# Designing a minibinder for an Imm70 family immunity protein

The target was an Imm70 family immunity protein from Pseudomonadota.

Target sequence: MTIALKQENVITEIGPGGILHSLCSTIAYRLESGKWGEKYPLIMNGLYQGMLGQKDAGLALAEMQAIKEGLSQLKLDQVIWDIENPLQLPPWGLNVGGDLKNIDSYYVTTSGRNLVNEIIDNLESLKEFGGTLEIISYDGRPPVL

Starting binder sequence: DKTKYRKYFIYRYQDGDKEKEVRVEIELRRTDDGLELYIESSGIEYLPEDIREYLKRRIEKMVERFR

A model of the two together, with the target as the first chain:
């Protein structure tokens, strides 16, 4: 199932839902001491499990920027595919490109763009253009995460 | 493809009891001659003027971020 970010009228494709789940699992396990949403609740509970409104955009952006910095300090072998199974390897393994050095650059969208940066871009758009930001299925339905 | 950046703009409106949708595919490509913008839609003529201006603002932001 392919998921996307929807900021009002604009849709940014992400890819398989497992990619986003792995990103959030890595955040929770490595940056939140295994306590999902304790440090970054707007991203981990708001966006990942619901939707964000414009009123939350500034704080969510700050959370995501801190997440980006934290992920840049992590080596590729620290990826968590699924927080419920921390030793499970991702389907595509850890051999993804010769120049990838940290987890910030590990997650890419189907168009080859940095997923963390696309989330930041969407949060900036939420702040600038208003409305809501949410995760949808490519066919417009709420995803099964 | 790292040289392409694609987004969709969606406008939904009511036509009687039915909800209809204008979908605008927006693609930026980095080429030897510079940045190229491709827009594809069926139904773009149905966008109200204020929605066309809003679409323009969203495309301008996308271009800014892709540079």
């Amino acid at each position: 199932m392919t998921i996307a970010l929807k900021q009002e009228n604009v849709i940014t494709e992400i890819g398989p839902g497992g990619i986003l789940h792995s990103l959030c699992s890595t955040i929770a396990y490595r940056l939140e001491s295994g306590k999902w949403g304790e440090k970054y609740p707007l991203i981990m509970n708001g966006l990942y499990q619901g939707m964000l409104g414009q009123k939350d955009a500034g704080l969510a952006l700050a959370e995501m920027q801190a997440i980006k910095e934290g992920l840049s300090q992590l080596k590729l072998d620290q990826v968590i595919w699924d927080i419920e199974n921390p030793l499970q390897l991702p389907p595509w393994g850890l051999n993804v490109g010769g120049d990838l050095k940290n987890i910030d650059s590990y997650y890419v969208t189907t168009s080859g763009r940095n997923l963390v940066n696309e989330i930041i871009d969407n949060l900036e758009s939420l702040k600038e253009f208003g409305g809501t930001l949410e995760i949808i299925s490519y066919d417009g339905r709420p995803p099964v995460l | 493809d790292k040289t392409k950046y694609r987004k969709y703009f969606i406008y939904r409106y009511q036509d009687g009891d039915k909800e209809k949708e204008v979908r605008v595919e927006i693609e930026l490509r980095r080429t030897d001659d510079g940045l190229e913008l491709y827009i594809e839609s069926s139904g773009i003529e149905y966008l109200p003027e204020d929605i066309r201006e809003y679409l323009k603002r969203r495309i301008e932001k996308m271009v800014e971020r892709f540079r």

All structures and binding outcomes described here were predicted by computation, and none was measured.

## The binder's first strand and helix

The first design carried Phe9Trp, in the binder's first strand, where the phenylalanine lay against target Asn9. With this replacement, affinity was predicted to fall sharply. No reliable complex emerged, so the cause was uncertain, although the larger indole may have been too bulky for the site.

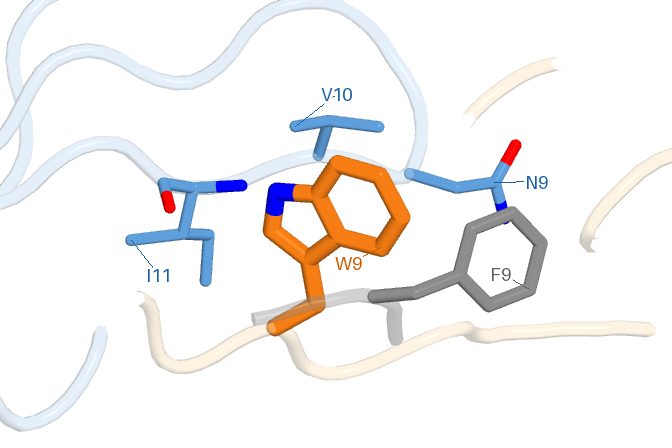
Phe9Trp, laid onto the earlier design's pose near target Asn9, Val10 and Ile11, with the old side chain gray, the new one orange and target residues blue. Only one of the repeated predictions is pictured each time, with dashes for its possible hydrogen bonds; a bond that most other predictions lack is treated as absent in the text.

Arg58Asn altered a residue of the binder's helix that hydrogen-bonded to target Gln7 and rested on target Val10 and Phe129. Predicted affinity, relative to the best design so far, dropped steeply. The binder could not be placed with confidence. Asparagine is polar but probably too short to span these partners.

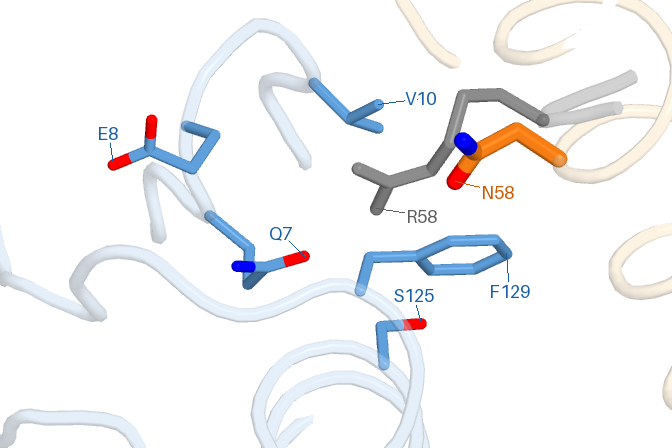
Arg58Asn near target Gln7, Val10 and Phe129.

Arg58Lys changed the same arginine while preserving its positive charge. This replacement was computed to make the binder bind much worse, again without a trustworthy pose. Charge alone seemed insufficient, perhaps because lysine lacks the flat guanidinium group that can both stack and donate hydrogen bonds.

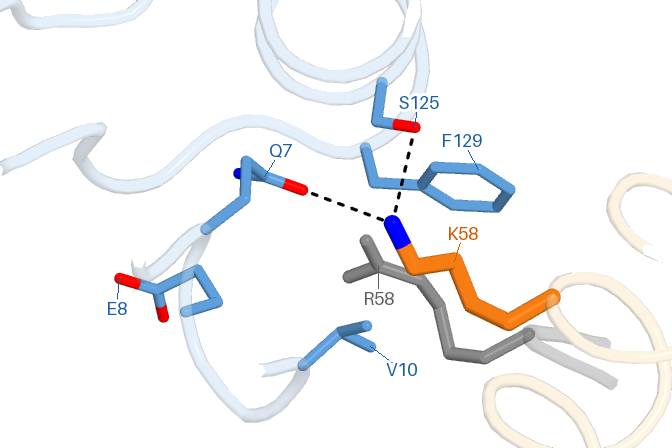
Arg58Lys near target Gln7, Val10 and Phe129.

Tyr5Arg/Tyr54Phe changed two binder tyrosines. Tyr5, in the first strand, touched target Arg113 and Glu118 and hydrogen-bonded to the latter, while Tyr54, in the helix, touched target Asn9. In this variant, the modelled interaction was weakened. Arg5 formed salt bridges with target Glu118 and Asp121 but brought its charge close to target Arg113, and Phe54 only grazed target Asn9 and Phe129. Either repulsion or looser packing could have been responsible.

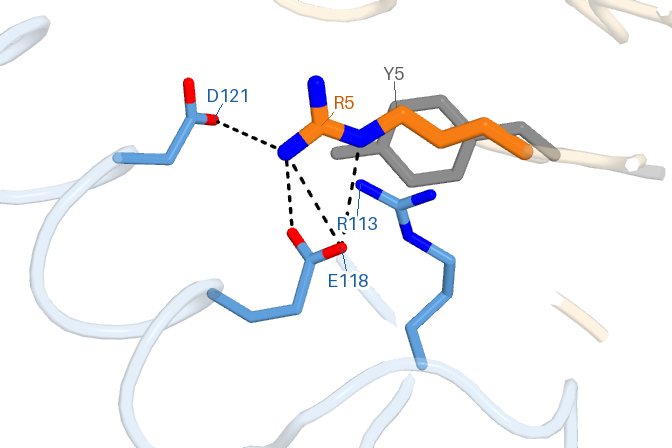
Tyr5Arg near target Arg113, Glu118 and Asp121.

Lys7Leu/Arg58Asp combined another replacement of binder Arg58 with one of binder Lys7, a strand residue that touched target Val10, hydrogen-bonded to target Thr12 and formed a salt bridge with target Glu118. Under these changes, predicted binding was far worse, and no dependable pose was found. Leucine could not supply the polar contacts, and aspartate reversed a charge near an acidic target helix, so both may have contributed.

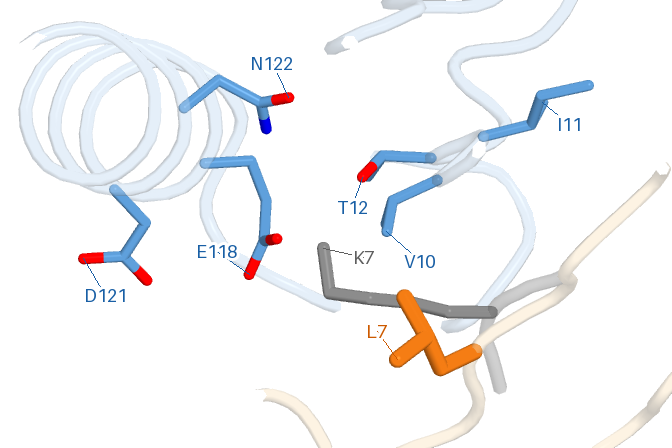
Lys7Leu near target Val10, Thr12 and Glu118.

Phe9Tyr/Ile10Leu altered the binder's phenylalanine beside target Asn9 and the adjacent isoleucine, which paired with the Asn9 backbone and touched target Ile11. The variant performed far worse in prediction than the best design so far. Its position on the target was uncertain. An added hydroxyl or a shifted branch point may have disturbed the strand pairing, but the effects could not be separated.

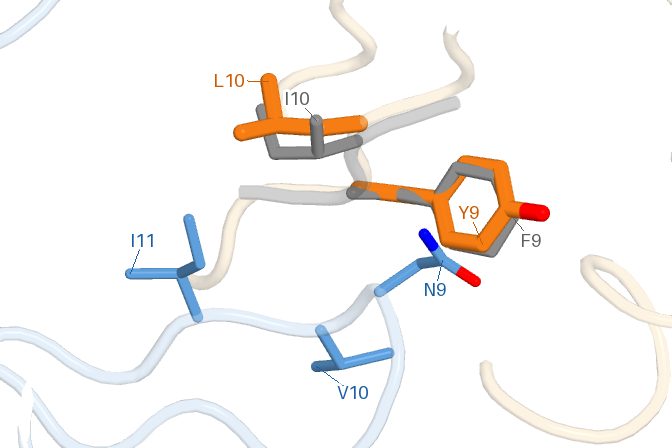
Phe9Tyr/Ile10Leu near target Asn9, Val10 and Ile11.

Arg65Pro, near the end of the binder's helix, replaced a residue that lay against target Asp121 and formed a salt bridge with it. Affinity was expected to stay about the same. Proline made no lasting target contact, and the pose shifted. Binder Tyr5 left target Glu118, while binder Tyr8 and Phe9 gained packing on target Pro143 and Val10, respectively, which may have compensated. The starting sequence remained the best design so far.

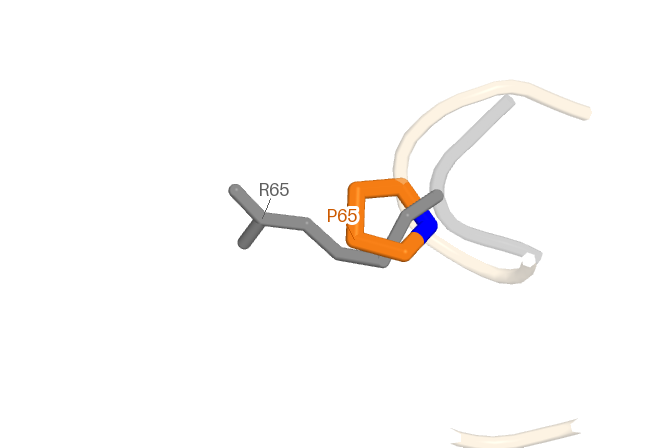
Arg65Pro, with the old binder laid onto the new pose and no target residue close enough to be drawn.

## The binder's helix and second strand

Arg23Ala/Lys61Phe changed a residue of the binder's second strand that had no persistent target contact, together with a helix lysine that formed a salt bridge with target Glu128 and touched target Phe129. Predicted affinity rose, and this became the best design so far.

The pose shifted, and Phe61 lay across target Glu124, Ser125, Glu128 and Phe129, while Ala23 merely brushed target Pro143. Binder Arg58 gained a hydrogen bond to target Ser125, and binder Tyr5 one to target Asp121. Even an acidic helix offers nonpolar surface along its side-chain carbons, and covering it with a ring may have outweighed the salt bridge. Neither replacement was tested alone, however.

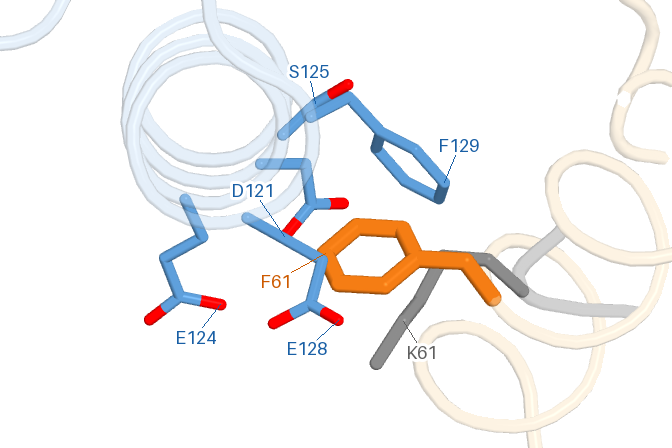
Lys61Phe near target Glu124, Ser125, Glu128 and Phe129.

Ile10Leu/Arg57Pro altered the binder's strand-pairing isoleucine, which touched target Ile11, and a helix arginine resting on target Phe129. Together they were predicted to make the binder bind worse. Leu10 kept the backbone pairing with target Asn9 and packed against target Lys6, Ile11 and Pro143, and Pro57 still touched target Phe129. However, binder Tyr54 lost target Asn9, and binder Arg58 lost its hydrogen bond to target Gln7. Proline, which lacks a backbone NH, may have distorted the helix, although leucine could also have contributed.

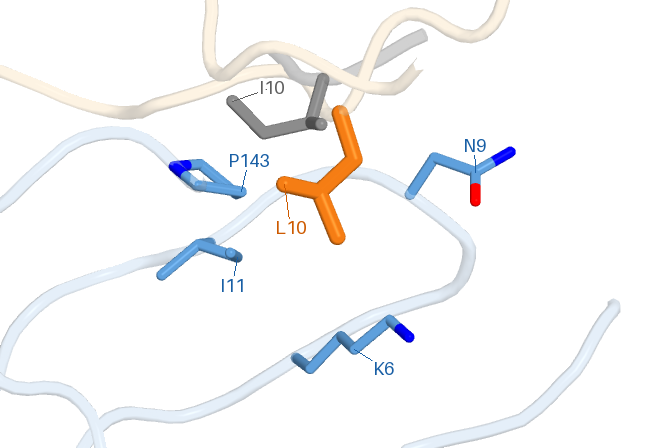
Ile10Leu near target Lys6, Asn9, Ile11 and Pro143.

Glu25Leu replaced a residue of the binder's second strand that had no stable contact with the target. In this variant, the computed interaction was strengthened, and the replacement was carried forward. Leu25 packed against Leu145 at the target's C-terminus, and binder Tyr8 gained contact with nearby target Pro143. A nonpolar side chain probably suited this hydrophobic tail better than a carboxylate, despite binder Tyr5 losing contacts with target Glu118 and Asp121.

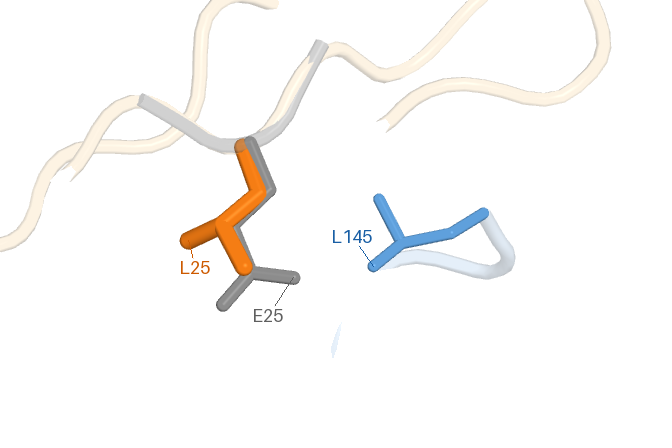
Glu25Leu near target Leu145.

Arg58Lys was then tried in this new background, where the binder's arginine hydrogen-bonded to target Gln7 and Ser125 and lay on target Val10 and Phe129. Under this replacement, predicted binding was much worse. Lysine kept all these partners, and binder Lys4 lost a hydrogen bond involving the backbone at target Ser111. The contacts did little to explain so large a decline.

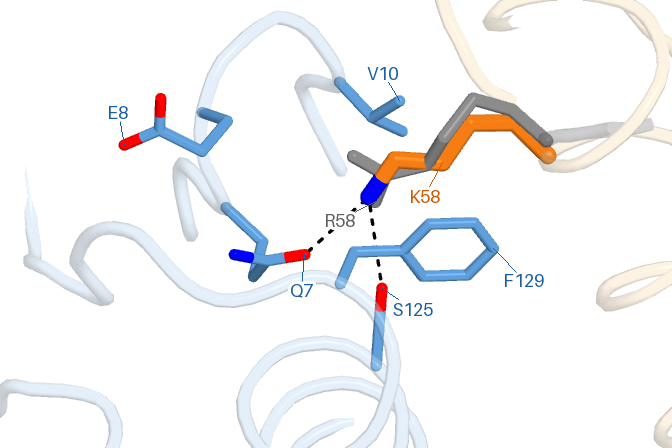
Arg58Lys near target Gln7, Val10, Ser125 and Phe129.

## The start of the first strand and its neighbors

Tyr5Trp enlarged a binder ring that by now packed only against target Arg113. The variant performed better in prediction and became the best design so far. Trp5 covered target Arg113, Glu118 and Asp121 and hydrogen-bonded to Glu118. Binder Asp1 also gained a backbone hydrogen bond with target Gly112, and binder Lys7 a salt bridge with target Asp121. The indole likely suited this mixed-charge patch because it offers a broad face and an NH donor without carrying a charge.

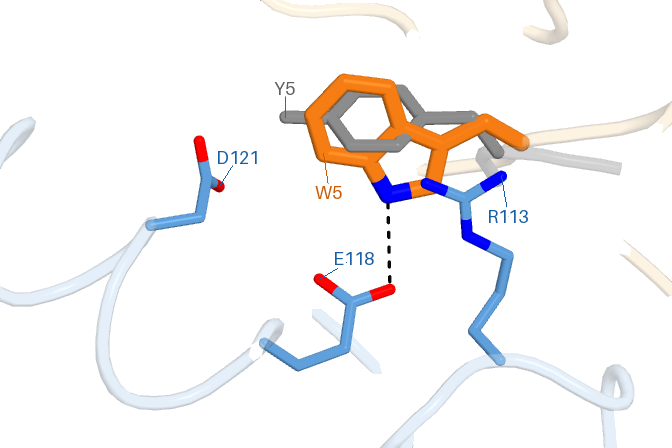
Tyr5Trp near target Arg113, Glu118 and Asp121.

Lys7Arg/Arg65Lys exchanged two basic binder residues. Lys7 contacted target Val10 and Thr12 and formed salt bridges with target Glu118 and Asp121, while Arg65 formed them with target Asp121 and Glu124. With this exchange, affinity was expected to decrease. Arg7 kept its bridge to Glu118 and Lys65 its bridge to Glu124, but neither retained one to Asp121. Preserving charge apparently did not preserve geometry, though the loss could not be assigned to either replacement.

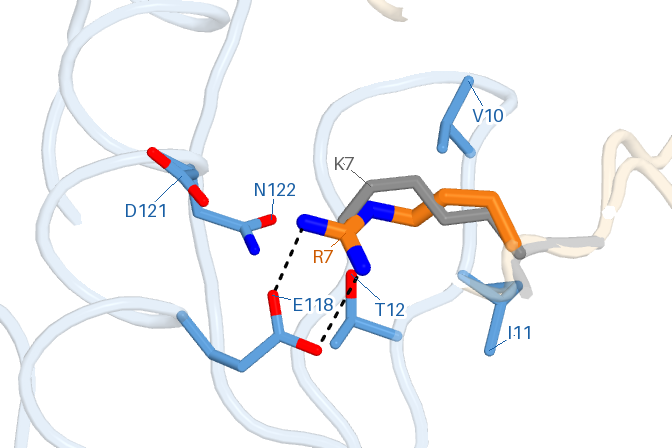
Lys7Arg near target Thr12, Glu118 and Asp121.

Lys4Leu changed a residue of the binder's first strand that only skimmed target Arg113. Predicted affinity, against the best design so far, decreased greatly. Leucine made similarly faint contact, but binder Trp5 lost its packing and hydrogen bond with target Glu118, and binder Asp1 lost target Gly112. The effect was probably indirect, arising from a change in how this end of the strand sat.

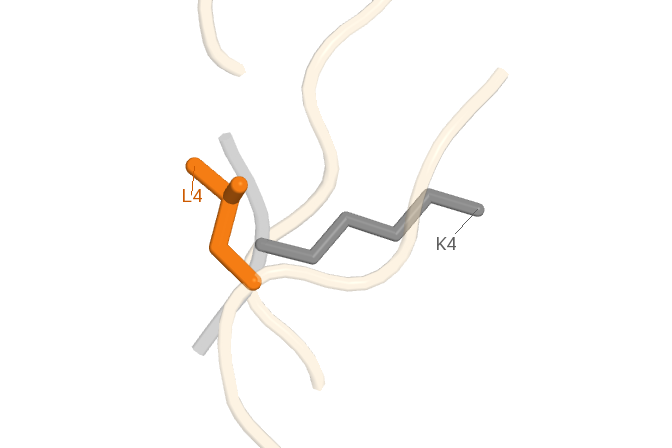
Lys4Leu, with no target residue close enough to be drawn.

Arg57Asn/Arg58His replaced adjacent arginines in the binder's helix. Both rested on target Phe129, and Arg58 also contacted target Gln7, Val10 and Ser125. The pair was computed to make the binder bind worse. Asn57 scarcely reached Phe129, while His58 still packed on Val10 and Phe129 but lost the hydrogen bonds to Gln7 and Ser125. The shorter side chains probably lacked the necessary reach.

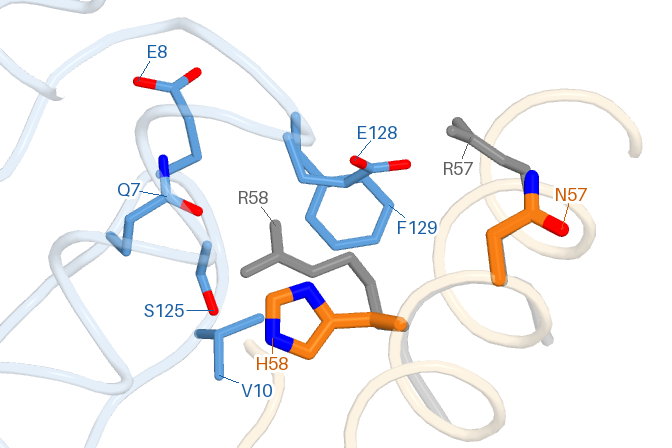
Arg57Asn/Arg58His near target Gln7, Val10, Ser125 and Phe129.

Lys7Ile/Leu25Phe altered the binder's lysine that bonded to target Thr12, Glu118 and Asp121, and its leucine against target Leu145. In this variant, the modelled interaction was greatly weakened. Ile7 packed on target Val10 and Thr12 but made none of the polar contacts. Phe25 hardly met target Leu145, and binder Ser42 lost its hydrogen bond to that residue's backbone. Lost charge pairing and a poorly fitting ring were both plausible causes.

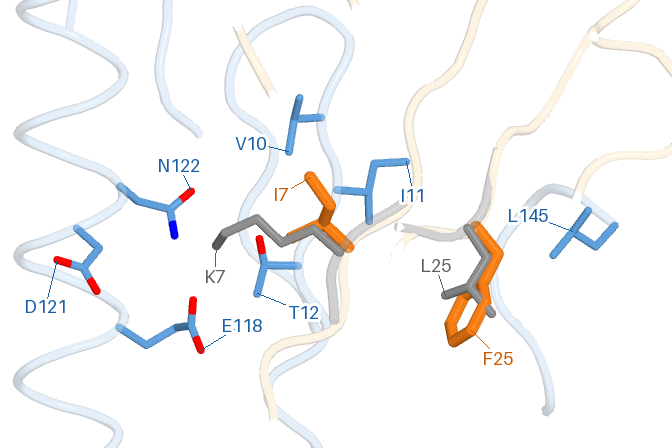
Lys7Ile/Leu25Phe near target Val10, Thr12, Glu118, Asp121 and Leu145.

## The target's helical face and tail

Arg58Ser shortened the binder residue linking target Gln7 and Val10 with target Ser125 and Phe129. Under this replacement, predicted binding was far worse. Serine formed neither hydrogen bond and made only glancing contact with Val10 and Phe129. As every replacement tried here suggested, the site seemed to require arginine's combination of length and a planar polar tip.

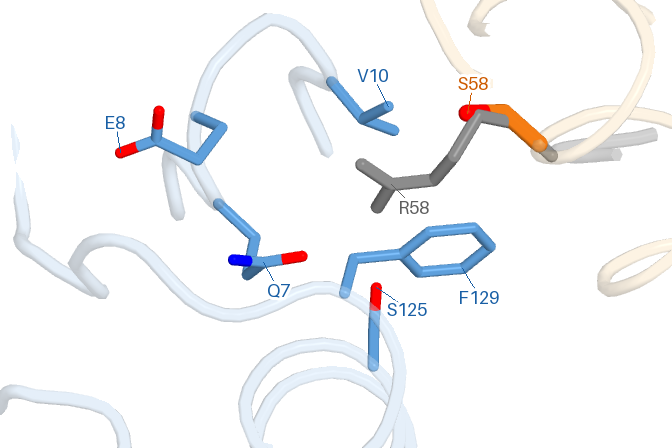
Arg58Ser near target Gln7, Val10, Ser125 and Phe129.

Arg65Trp replaced the binder arginine that formed salt bridges with target Asp121 and Glu124. The variant performed worse in prediction than the best design so far. Trp65 packed on target Ile120, Asp121 and Glu124 and hydrogen-bonded to Asp121, but the salt bridges were gone, as was binder Ser42's hydrogen bond to target Leu145. Charge pairing may have mattered more in this pose than in the starting design, which had tolerated proline with a shift.

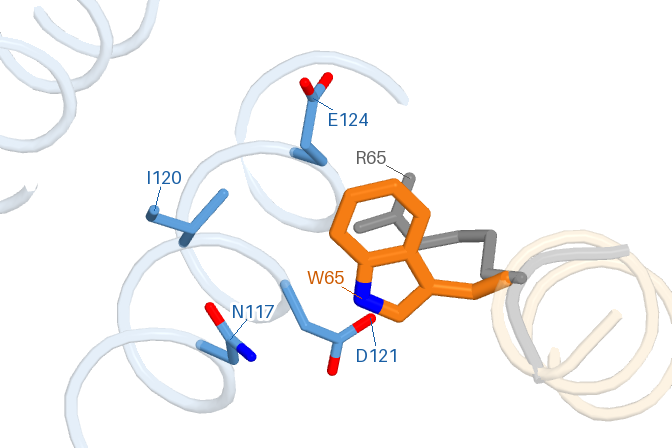
Arg65Trp near target Ile120, Asp121 and Glu124.

Ser41Ala changed a binder loop residue with no consistent target contact. Affinity was predicted to stay about level, and the replacement was not kept. Alanine likewise made no lasting contact, which probably explained the tolerance, although neighboring binder Ser42 lost its hydrogen bond to the backbone of target Leu145.

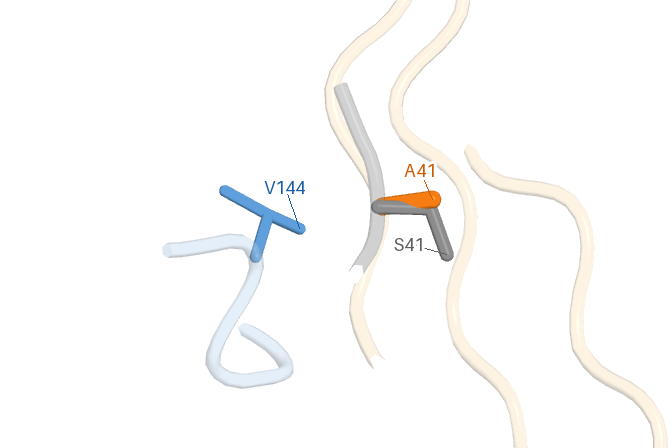
Ser41Ala near target Val144.

## What the target wants from a binder

The best design overall carried Tyr5Trp/Arg23Ala/Glu25Leu/Lys61Phe. It was predicted to bind far better than the starting design, with a confidently modelled interface.

Final binder sequence: DKTKWRKYFIYRYQDGDKEKEVAVLIELRRTDDGLELYIESSGIEYLPEDIREYLKRRIEFMVERFR

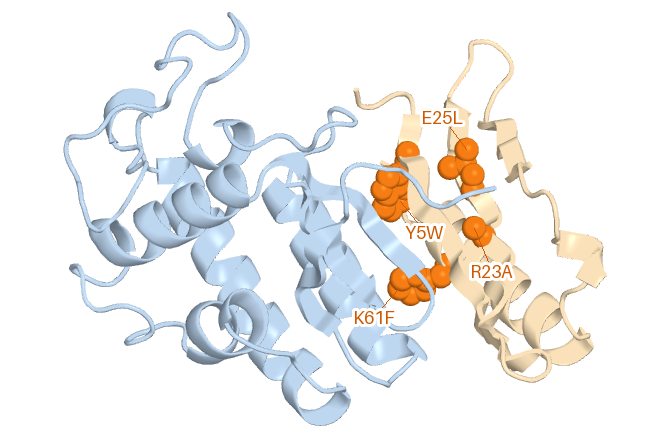
The whole final complex, with the target pale blue, the binder pale orange and side chains that differ from the start shown as orange spheres.

The predictions favored a binder strand whose residues 8 and 10 paired with the backbone of target Ile11 and Asn9, with binder Phe9 and Ile10 retained. Along that strand, they favored tryptophan at position 5, over target Arg113, Glu118 and Asp121, and lysine at position 7, reaching target Thr12 and the same acidic residues. Leucine at binder position 25 suited target Leu145.

In the binder's helix, the predictions most consistently favored Arg58, between target Gln7, Val10, Ser125 and Phe129. The best design also placed Phe61 across the target helix, although that benefit was not separated from Arg23Ala, and in its pose Arg65 was preferred beside target Asp121 and Glu124.

The predictions argued against any tested replacement of binder Arg58, even lysine, against larger rings at position 9, and against leucine at position 4, despite its faint contact. Less certainly, because the changes came in pairs, they disfavored arginine at binder position 5, nonpolar residues at 7, proline at 57 and phenylalanine at 25.